Designing a small helical binder for a thioredoxin-like protein

The chemical problem at this site was to cover a partly greasy surface while also accommodating charges of both signs. Isoleucine and valine lay among acidic side chains and arginines, and a binder that strips water from a charged group generally has to offer it a partner in return. The target was a thioredoxin-like fold domain-containing protein from the sap beetles, Nitidulidae, or possibly one domain of it.

Target sequence: MDTLTGCQVLKKDGKLKNAEDILNPKITTVIYLFTAGHVTGRDIVLKTLKKVYHESKRRGGSWEVFFVSSDKSEEAFKAEFFSDKHGNWYALPYNDPRCEELRYKYNISSLPNVVVVRTDGEVVTLNGREDLESIGINVIVTWG

Starting binder, a 71-residue miniprotein: SNLTPEERAIRAAEAREAFDALKKKLLATKDREKKRQTLAQFKTFFRRNPSLEPLREDFEQTVAKVEAELA

Backbone model:
Amino acid sequence: MDTLTGCQVLKKDGKLKNAEDILNPKITTVIYLFTAGHVTGRDIVLKTLKKVYHESKRRGGSWEVFFVSSDKSEEAFKAEFFSDKHGNWYALPYNDPRCEELRYKYNISSLPNVVVVRTDGEVVTLNGREDLESIGINVIVTWG
Amino acid sequence: SNLTPEERAIRAAEAREAFDALKKKLLATKDREKKRQTLAQFKTFFRRNPSLEPLREDFEQTVAKVEAELA
Repeated sequence: MDTLTGCQVLKKDGKLKNAEDILNPKITTVIYLFTAGHVTGRDIVLKTLKKVYHESKRRGGSWEVFFVSSDKSEEAFKAEFFSDKHGNWYALPYNDPRCEELRYKYNISSLPNVVVVRTDGEVVTLNGREDLESIGINVIVTWG
Repeated sequence: SNLTPEERAIRAAEAREAFDALKKKLLATKDREKKRQTLAQFKTFFRRNPSLEPLREDFEQTVAKVEAELA
């Protein structure tokens, strides 16, 4: 699983960072957040994910989240990502070709969607949205 | 691990609660493809959490039931 190798990602301060520098050895779990500002139902997914992401950081920070936008313009992308609805995580740049590659790789057919993978390549879940809705904050344990 | 005995007990209780929640999700899932995916997640979760060993019989019975439903 090398989907982010060579990728730069956007931090909420507006700076680009190499994904390889972010995915240091302490990071064991990568969460891909597939959504956009126009997507109905994203608010509850974002609220829950922010809560568990904050708890993960408090426990030592073994998770990292990457927003994969389907926003229809760069302005819409920026309005969504830089809003308070998103946690202090990262986004792939608007129109980065890795966005479509990830949507294809994980067969993303509806939004919002959350995919959780381990850095060793194992898929934890392709149905992270349903996990957040049905088992809630227990994902801090089930996602590992 | 650098966890105290008290911290380990808390994490074991969290794992038990997560096991129950994931088991409930698995049993309630009706879509066959999603049920297969949730079953795989359930197996991986049990394997990664040795503190769940007291629940092995429950785990095996649940897996057998779901596998029979999906056969």

Every structure and outcome here was computed, so the effects are plausible predictions that no experiment has checked. The binder met the target with its first two helices. In what follows, Arg59 and all residues numbered above 100 belong to the target, and the rest to the binder. Each step mutated the incumbent, the best design up to that point, and was judged against it.

Step 1. We began with Glu14 to Arg and Gln37 to Ile. Glu14, on the first helix, had formed a salt bridge with the target's Arg59, and Gln37, on the second, a hydrogen bond with Asn127. The variant was predicted to associate far less readily than the starting design. It could not be placed on the target with confidence. Facing Arg59 with another arginine and removing a hydrogen-bonding group could each have contributed.

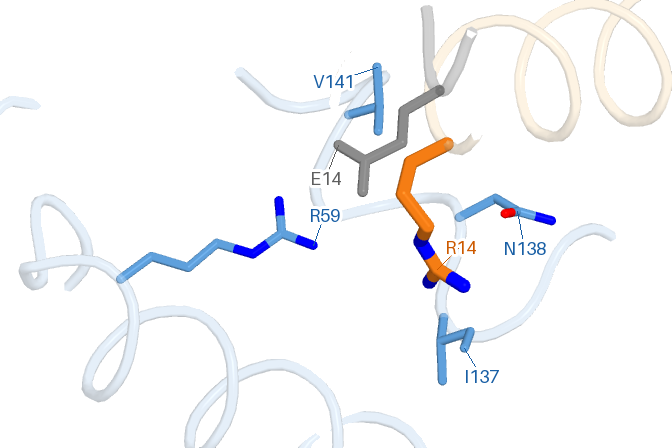
Glu14 to Arg near the target's Arg59, Asn138 and Val141, with the old side chain gray, the new one orange and target residues blue. These views use one predicted model apiece and draw its polar contacts as dashes; only those that persist from model to model count as bonds in the text.

Step 2. Next came Phe45 to Trp, on the second helix, where the phenyl ring had rested against the target's Val141 and Thr142. Taken on its own, the mutation appeared to favor binding in the model, and it entered the incumbent. Tryptophan kept that packing and added a hydrogen bond to the Val141 backbone, while Ala18 gained contact with Asn138 and Arg48 with Glu122. The indole probably helped by offering both a broader ring and an NH donor.

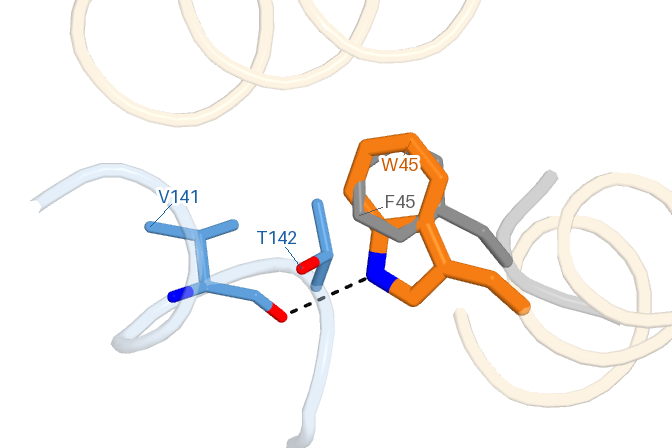
Phe45 to Trp beside the target's Val141 and Thr142.

Step 3. Lys34 to Tyr replaced a second-helix residue that had lain against the target's Glu130 in a salt bridge. According to the prediction, the variant bound worse than the incumbent. Tyrosine only grazed Asn127 and Glu130, so the likely cost was a charge pair that the neutral ring could not replace.

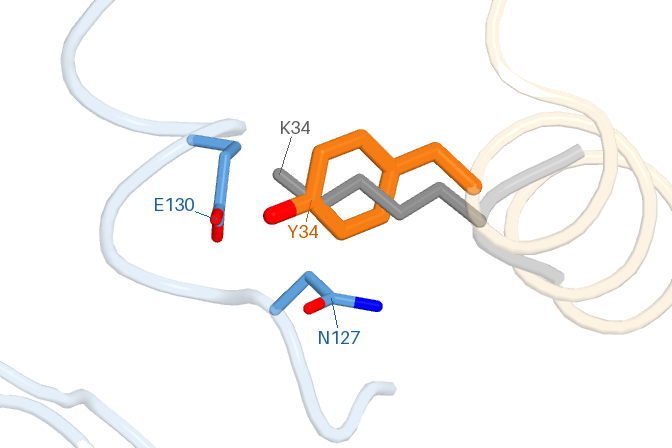
Lys34 to Tyr with the target's Asn127 and Glu130.

Step 4. Lys34 to Arg was paired with Thr44 to Gly, also on the second helix. The lysine had bridged to Glu130, and the threonine had leaned on Glu122. With both present, the binder's hold was expected to tighten greatly, and both were carried forward. Arg34 preserved the packing and salt bridge, whereas Gly44 hardly reached Glu122. Arg48 gave up a salt bridge to Asp120, but it and Asn49 gained hydrogen bonds to the backbone of the target's Gly144. Guanidinium may have suited Glu130 better, or glycine may have let its neighbors settle; the two effects were not separated.

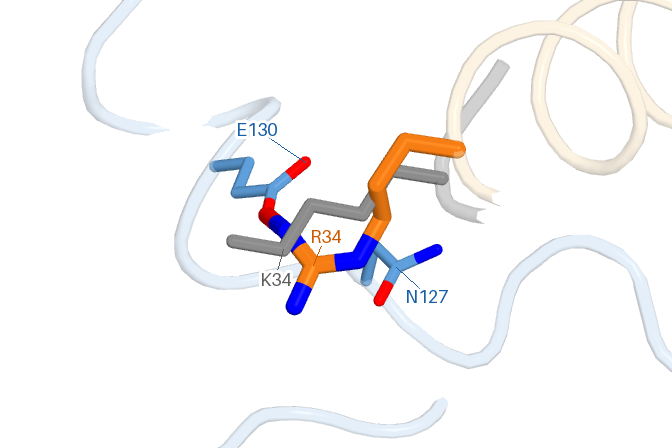
Lys34 to Arg with the target's Asn127 and Glu130.

Step 5. Here the mutations were Arg34 to Asn, Arg47 to Tyr and Arg48 to Ser, all on the second helix. Arg34 had paired with Glu130, and the other two with Glu122; Arg48 had also lain against Arg118, despite their like charges, and bonded to the Gly144 backbone. As a result, much predicted affinity was lost. None of the replacements held a steady contact, and Leu22, Gln41 and Trp45 each lost an interaction too. Removing so much positive charge opposite the target's glutamates probably unseated the helix.

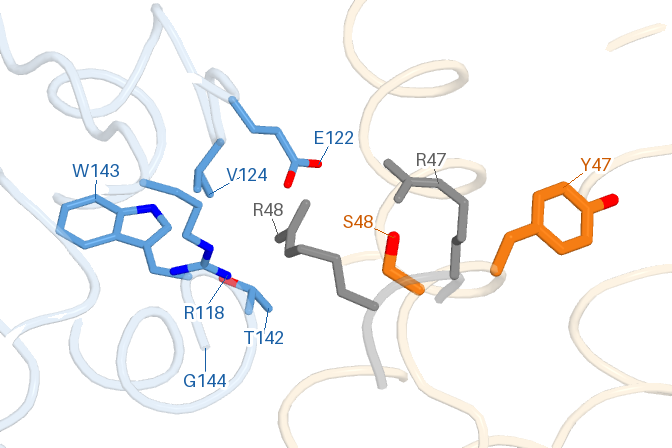
Arg48 to Ser and Arg47 to Tyr near the target's Arg118, Glu122 and Gly144.

Step 6. Lys25 to Asn altered a first-helix residue that had packed against the target's Ile135 and formed a salt bridge with Asp131. The computed verdict was reduced binding. Asparagine merely brushed Ser134 and Ile135. Short and polar, it apparently replaced neither the charge nor the hydrocarbon stem of lysine.

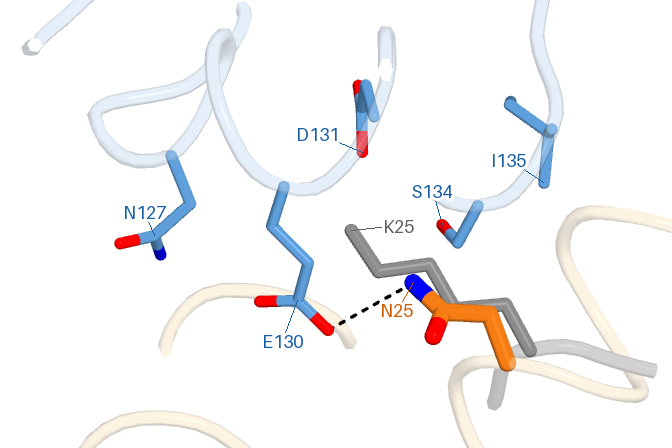
Lys25 to Asn near the target's Asp131, Ser134 and Ile135.

Step 7. This step combined Lys25 to Leu, Arg34 to Lys and Trp45 to Phe. The old residues had engaged, respectively, Asp131 and Ile135, Glu130, and Val141 and Thr142. In the model, the variant associated less readily than the incumbent. Leu25 packed against Ser134 and Ile135, but Lys34 scarcely met Glu130, and Phe45 kept its packing without the backbone hydrogen bond. The Gly144 bonds also disappeared. The two reversions could have explained the decline, leaving leucine's own effect unknown.

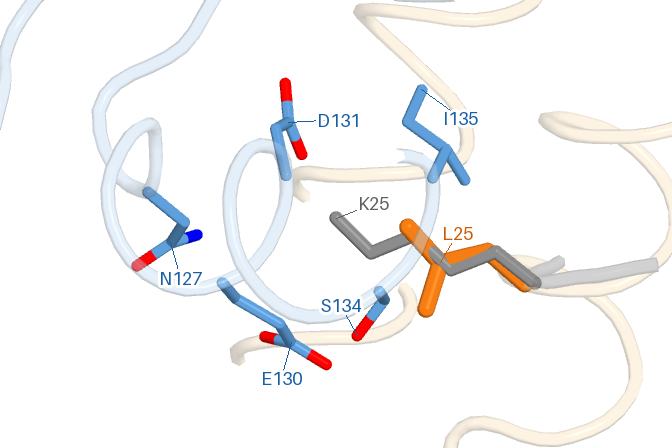
Lys25 to Leu near the target's Asp131, Ser134 and Ile135.

Step 8. Ala15 to Met, Lys25 to Tyr and Arg48 to Leu came together. Ala15, on the first helix, had just grazed Val141; Lys25 had engaged Asp131 and Ile135; Arg48 had touched Arg118, Glu122 and Gly144. Taken together, they appeared strongly to disfavor modelled binding. Met15 reached Val141 and Tyr25 lay on Ser134, but Leu48 found no stable partner, and Ala18, Leu22 and Gln41 lost packing. Bulkier residues may have propped the first helix away while the second lost an anchor.

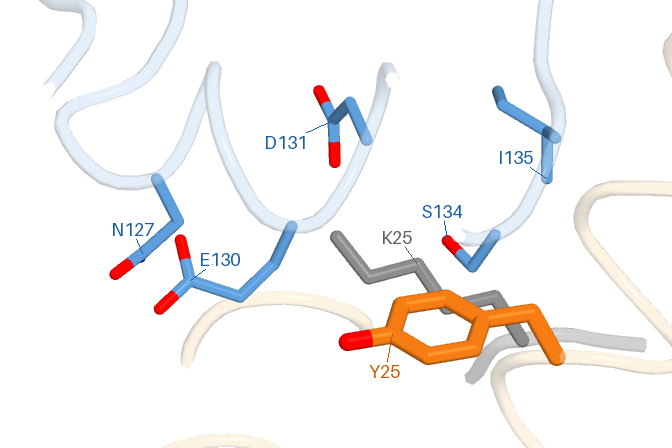
Lys25 to Tyr near the target's Asp131, Ser134 and Ile135.

Step 9. We then had Arg11 to Gln and Arg48 to Trp. Arg11, on the first helix, had sat near the like-charged Arg59, while Arg48 had linked Arg118, Glu122 and Gly144. According to the prediction, this variant bound far worse. Gln11 made no lasting contact. Trp48 lay against Arg118 and hydrogen-bonded to Glu122, but the salt bridge was gone, as were the Gly144 bonds from positions 48 and 49. A neutral ring seemed a poor substitute for arginine, though this pair alone could not assign the blame.

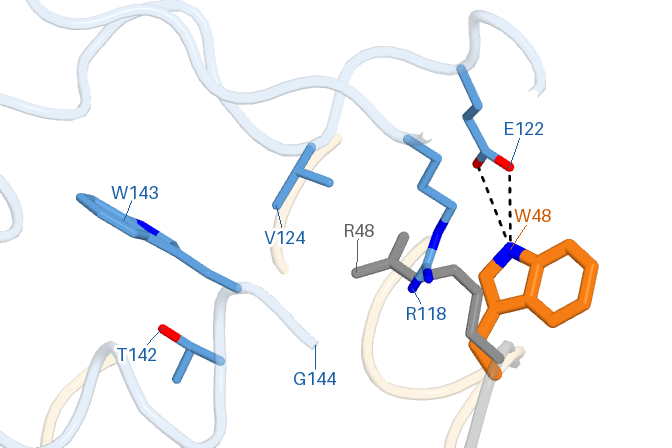
Arg48 to Trp among the target's Arg118, Glu122 and Gly144.

Step 10. The mutations were Ala15 to Thr, Lys25 to Leu and Asn49 to Asp. Ala15 had skimmed Val141, Lys25 had contacted Asp131 and Ile135, and Asn49, in the loop after the second helix, had bonded to the Gly144 backbone. With these in place, the hold was expected to tighten, and all three joined the incumbent. Leu25 spread across Glu130, Ser134 and Ile135, Thr15 still barely reached Val141, and both Asp49 and Arg48 let go of Gly144. Nonpolar packing by leucine was a plausible, though unisolated, source of the gain. If so, step 7 had probably suffered from its reversions.

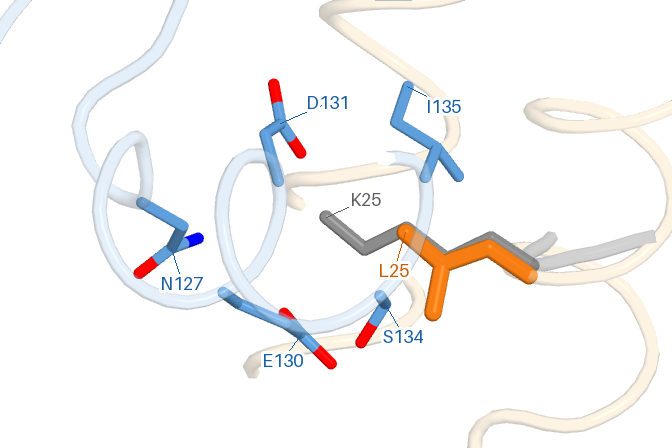
Lys25 to Leu with the target's Glu130, Ser134 and Ile135.

Step 11. Ala21 to Ser and Leu22 to Gly changed neighbors on the first helix. The alanine had nestled against the target's Ile135 and Asn138, and the leucine against Thr142. Predicted affinity fell sharply as a result. No reliable bound arrangement emerged. The pair removed nonpolar surface and introduced residues less favorable to a helix, and either effect could have mattered.

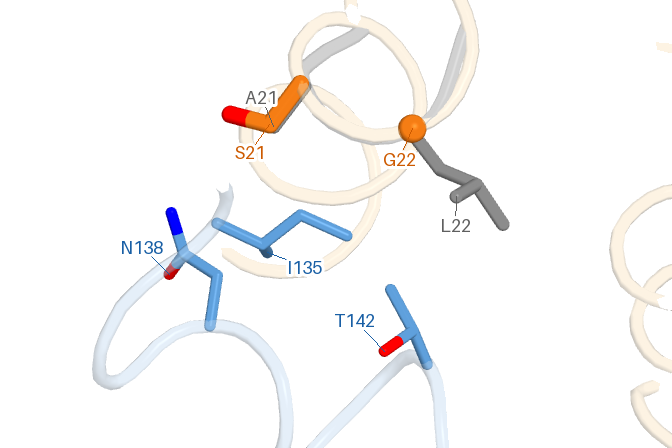
Ala21 to Ser and Leu22 to Gly opposite the target's Ile135, Asn138 and Thr142.

Step 12. Next were Glu14 to Lys, Ala18 to Glu and Arg34 to Lys. Glu14 had paired with Arg59, Ala18 had fitted against Asn138 and Val141, and Arg34 had paired with Glu130. The computed verdict was greatly reduced binding. The binder shifted on the target: Glu18 took over the bridge to Arg59, Lys14 sat near that same positive charge, Lys34 left Glu130, and Ala21 lost its packing. Moving the acid one turn along the helix may have pulled the interface out of register.

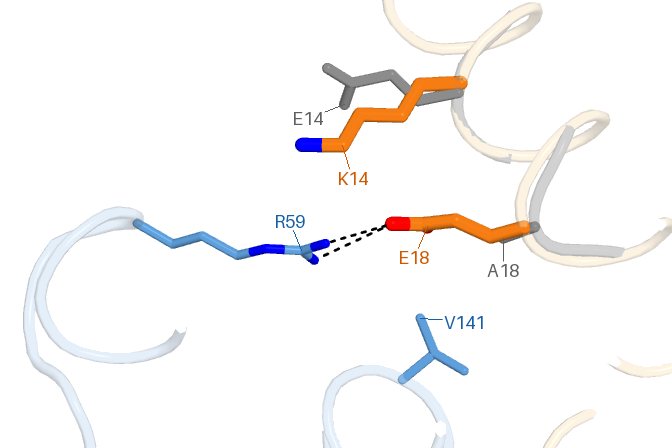
Ala18 to Glu and Glu14 to Lys near the target's Arg59 and Val141, with the old binder laid onto the new pose.

Step 13. Arg11 to Gln now came alone. The arginine had lain against the target's Arg59, close to its like charge. The variant was predicted to associate about as readily as the incumbent, which stayed in place. Gln11 had no steady partner, so lost packing may have offset any relief from repulsion. This pointed to Arg48 to Trp as the likelier cause in step 9.

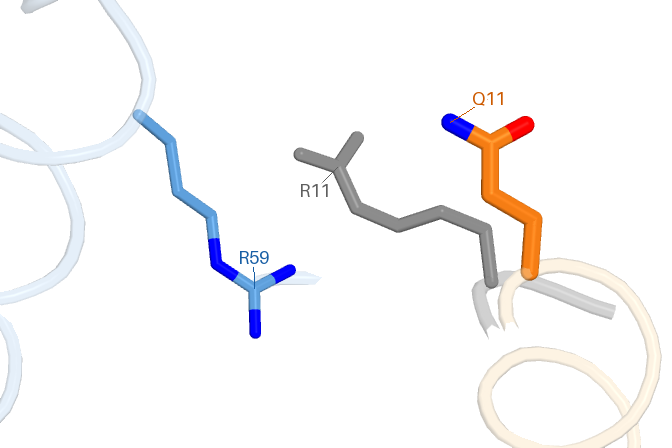
Arg11 to Gln near the target's Arg59.

Step 14. Leu22 to Glu changed the side chain that had packed against the target's Thr142. By itself, it appeared to disfavor predicted binding. Glu22 sat near the like-charged Asp131, and Ala21 lost contact with Asn138. Although Gln41 and Arg48 picked up interactions, these presumably could not repay the exchange of nonpolar packing for repulsion.

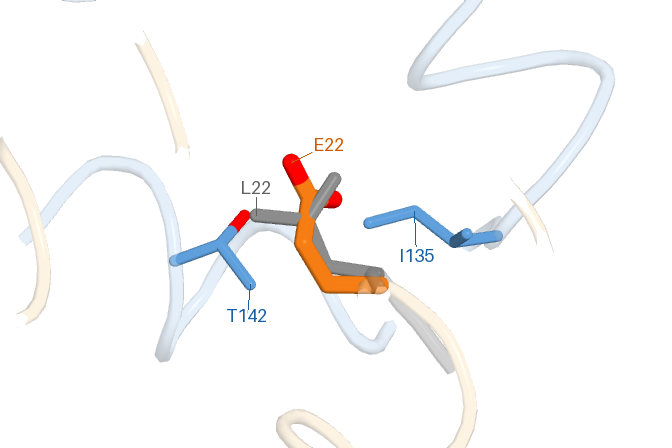
Leu22 to Glu with the target's Ile135 and Thr142.

Step 15. Glu17 to Thr concerned a first-helix residue that had only skimmed the target's Asn138. According to the prediction, the variant bound essentially no differently, and it was not retained. Threonine touched Asn138 just as lightly, suggesting a position at the margin of the interface.

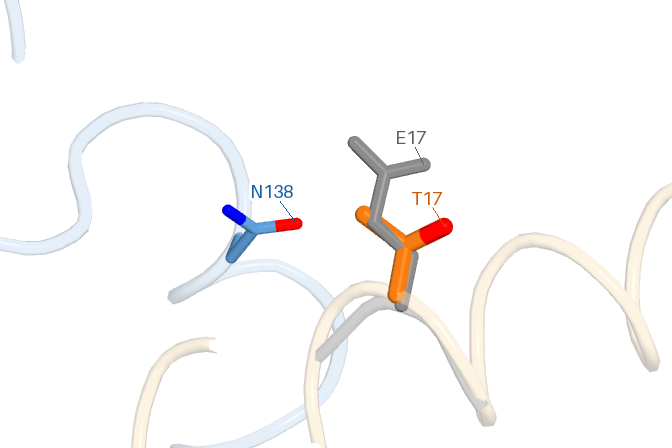
Glu17 to Thr near the target's Asn138.

Step 16. This step brought Ala18 to Lys, Ala21 to Gly and Gln41 to His. The alanines had fitted against Ile135, Asn138 and Val141, while Gln41, on the second helix, had rested on Thr125 and hydrogen-bonded to Asp131. With all three present, the hold was expected to loosen severely. The model found no convincing placement. Crowding at 18, a gap at 21 and a disturbed hydrogen bond at 41 were all possible causes.

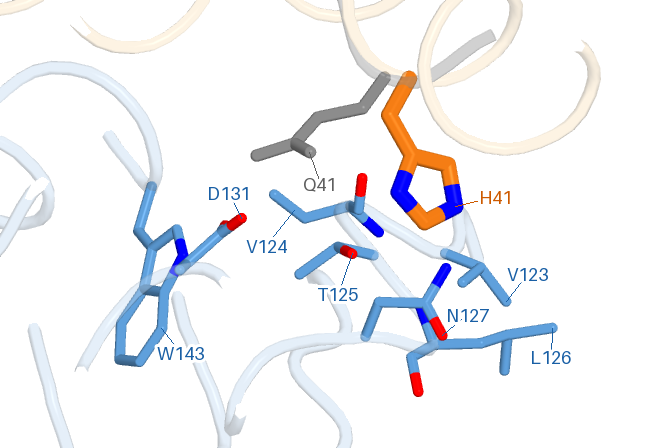
Gln41 to His near the target's Thr125 and Asp131, with the variant laid onto the earlier design's pose.

Step 17. Leu55 to Gln lay in a binder loop, where leucine had made no steady contact with the target. Predicted affinity was neither appreciably gained nor lost, and the incumbent stood. Glutamine likewise stayed clear of the target, which probably explained the indifference.

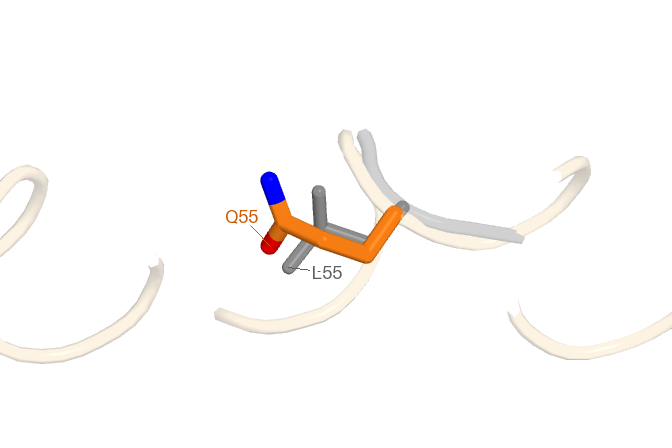
Leu55 to Gln, with no target residue close enough to be drawn.

Step 18. Gln37 to Glu changed the residue that had hydrogen-bonded to the target's Asn127. The computed verdict was roughly unchanged binding, so glutamine remained. Glu37 kept the bond, and Arg34 came to rest against Asn127 too. Both side chains could accept a hydrogen bond at similar reach, which seemed to matter more than charge.

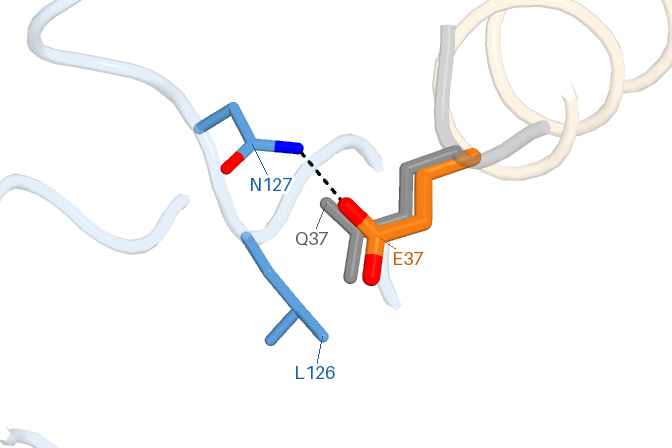
Gln37 to Glu beside the target's Leu126 and Asn127.

Step 19. Glu14 to Asp shortened the acid that had formed the salt bridge with the target's Arg59. The variant was predicted to associate less readily than the incumbent. Asp14 barely reached Arg59 or Val141. The charge was the same, but one methylene fewer apparently left it too distant to pair.

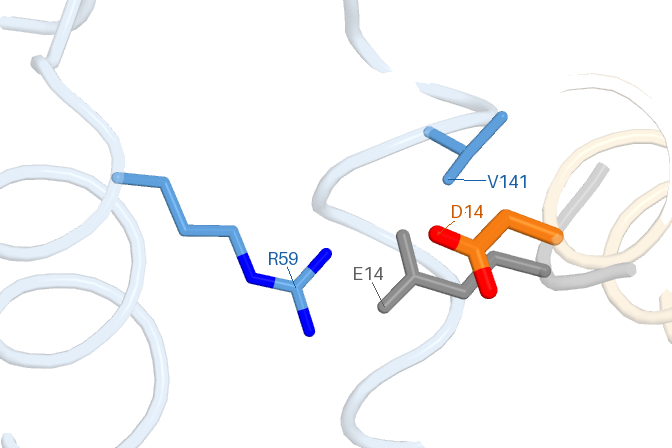
Glu14 to Asp near the target's Arg59 and Val141.

The best design overall was the incumbent from step 10, carrying Ala15 to Thr, Lys25 to Leu, Lys34 to Arg, Thr44 to Gly, Phe45 to Trp and Asn49 to Asp. It was predicted to bind far better than the start, through a confidently modelled interface.

Final sequence: SNLTPEERAIRAAETREAFDALKKLLLATKDRERKRQTLAQFKGWFRRDPSLEPLREDFEQTVAKVEAELA

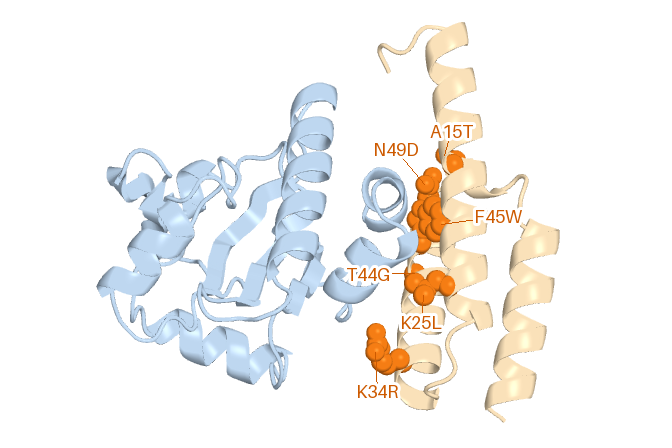
The final complex, with the target pale blue, the binder pale orange and side chains that differ from the start shown as orange spheres.

So what did this target want? The predictions favored close, nonpolar packing along its surface from Ile135 to Thr142: small alanines at binder positions 18 and 21, leucines at 22 and 25, and tryptophan at 45. Tryptophan's backbone hydrogen bond was absent from the final model, so its packing may have been the more durable contribution. The support for 18, 21 and leucine at 25 came only from combined mutations.

Around that patch, the predictions favored long side chains of complementary charge: glutamate at 14 for the target's Arg59, arginine at 34 for Glu130, and arginines at 47 and 48 for Glu122, with stronger evidence for 48 than for 47. Gln41 supplied a hydrogen bond to Asp131, and either glutamine or glutamate at 37 served Asn127, while 11, 17 and 55 tolerated the substitutions tried. The changes to avoid, by these predictions, were shortening or reversing the acid at 14, removing the positive charge at 34 or 48, placing an acid at 22 or a short polar residue at 25, and putting long charged side chains at 18 or glycine at 21 or 22.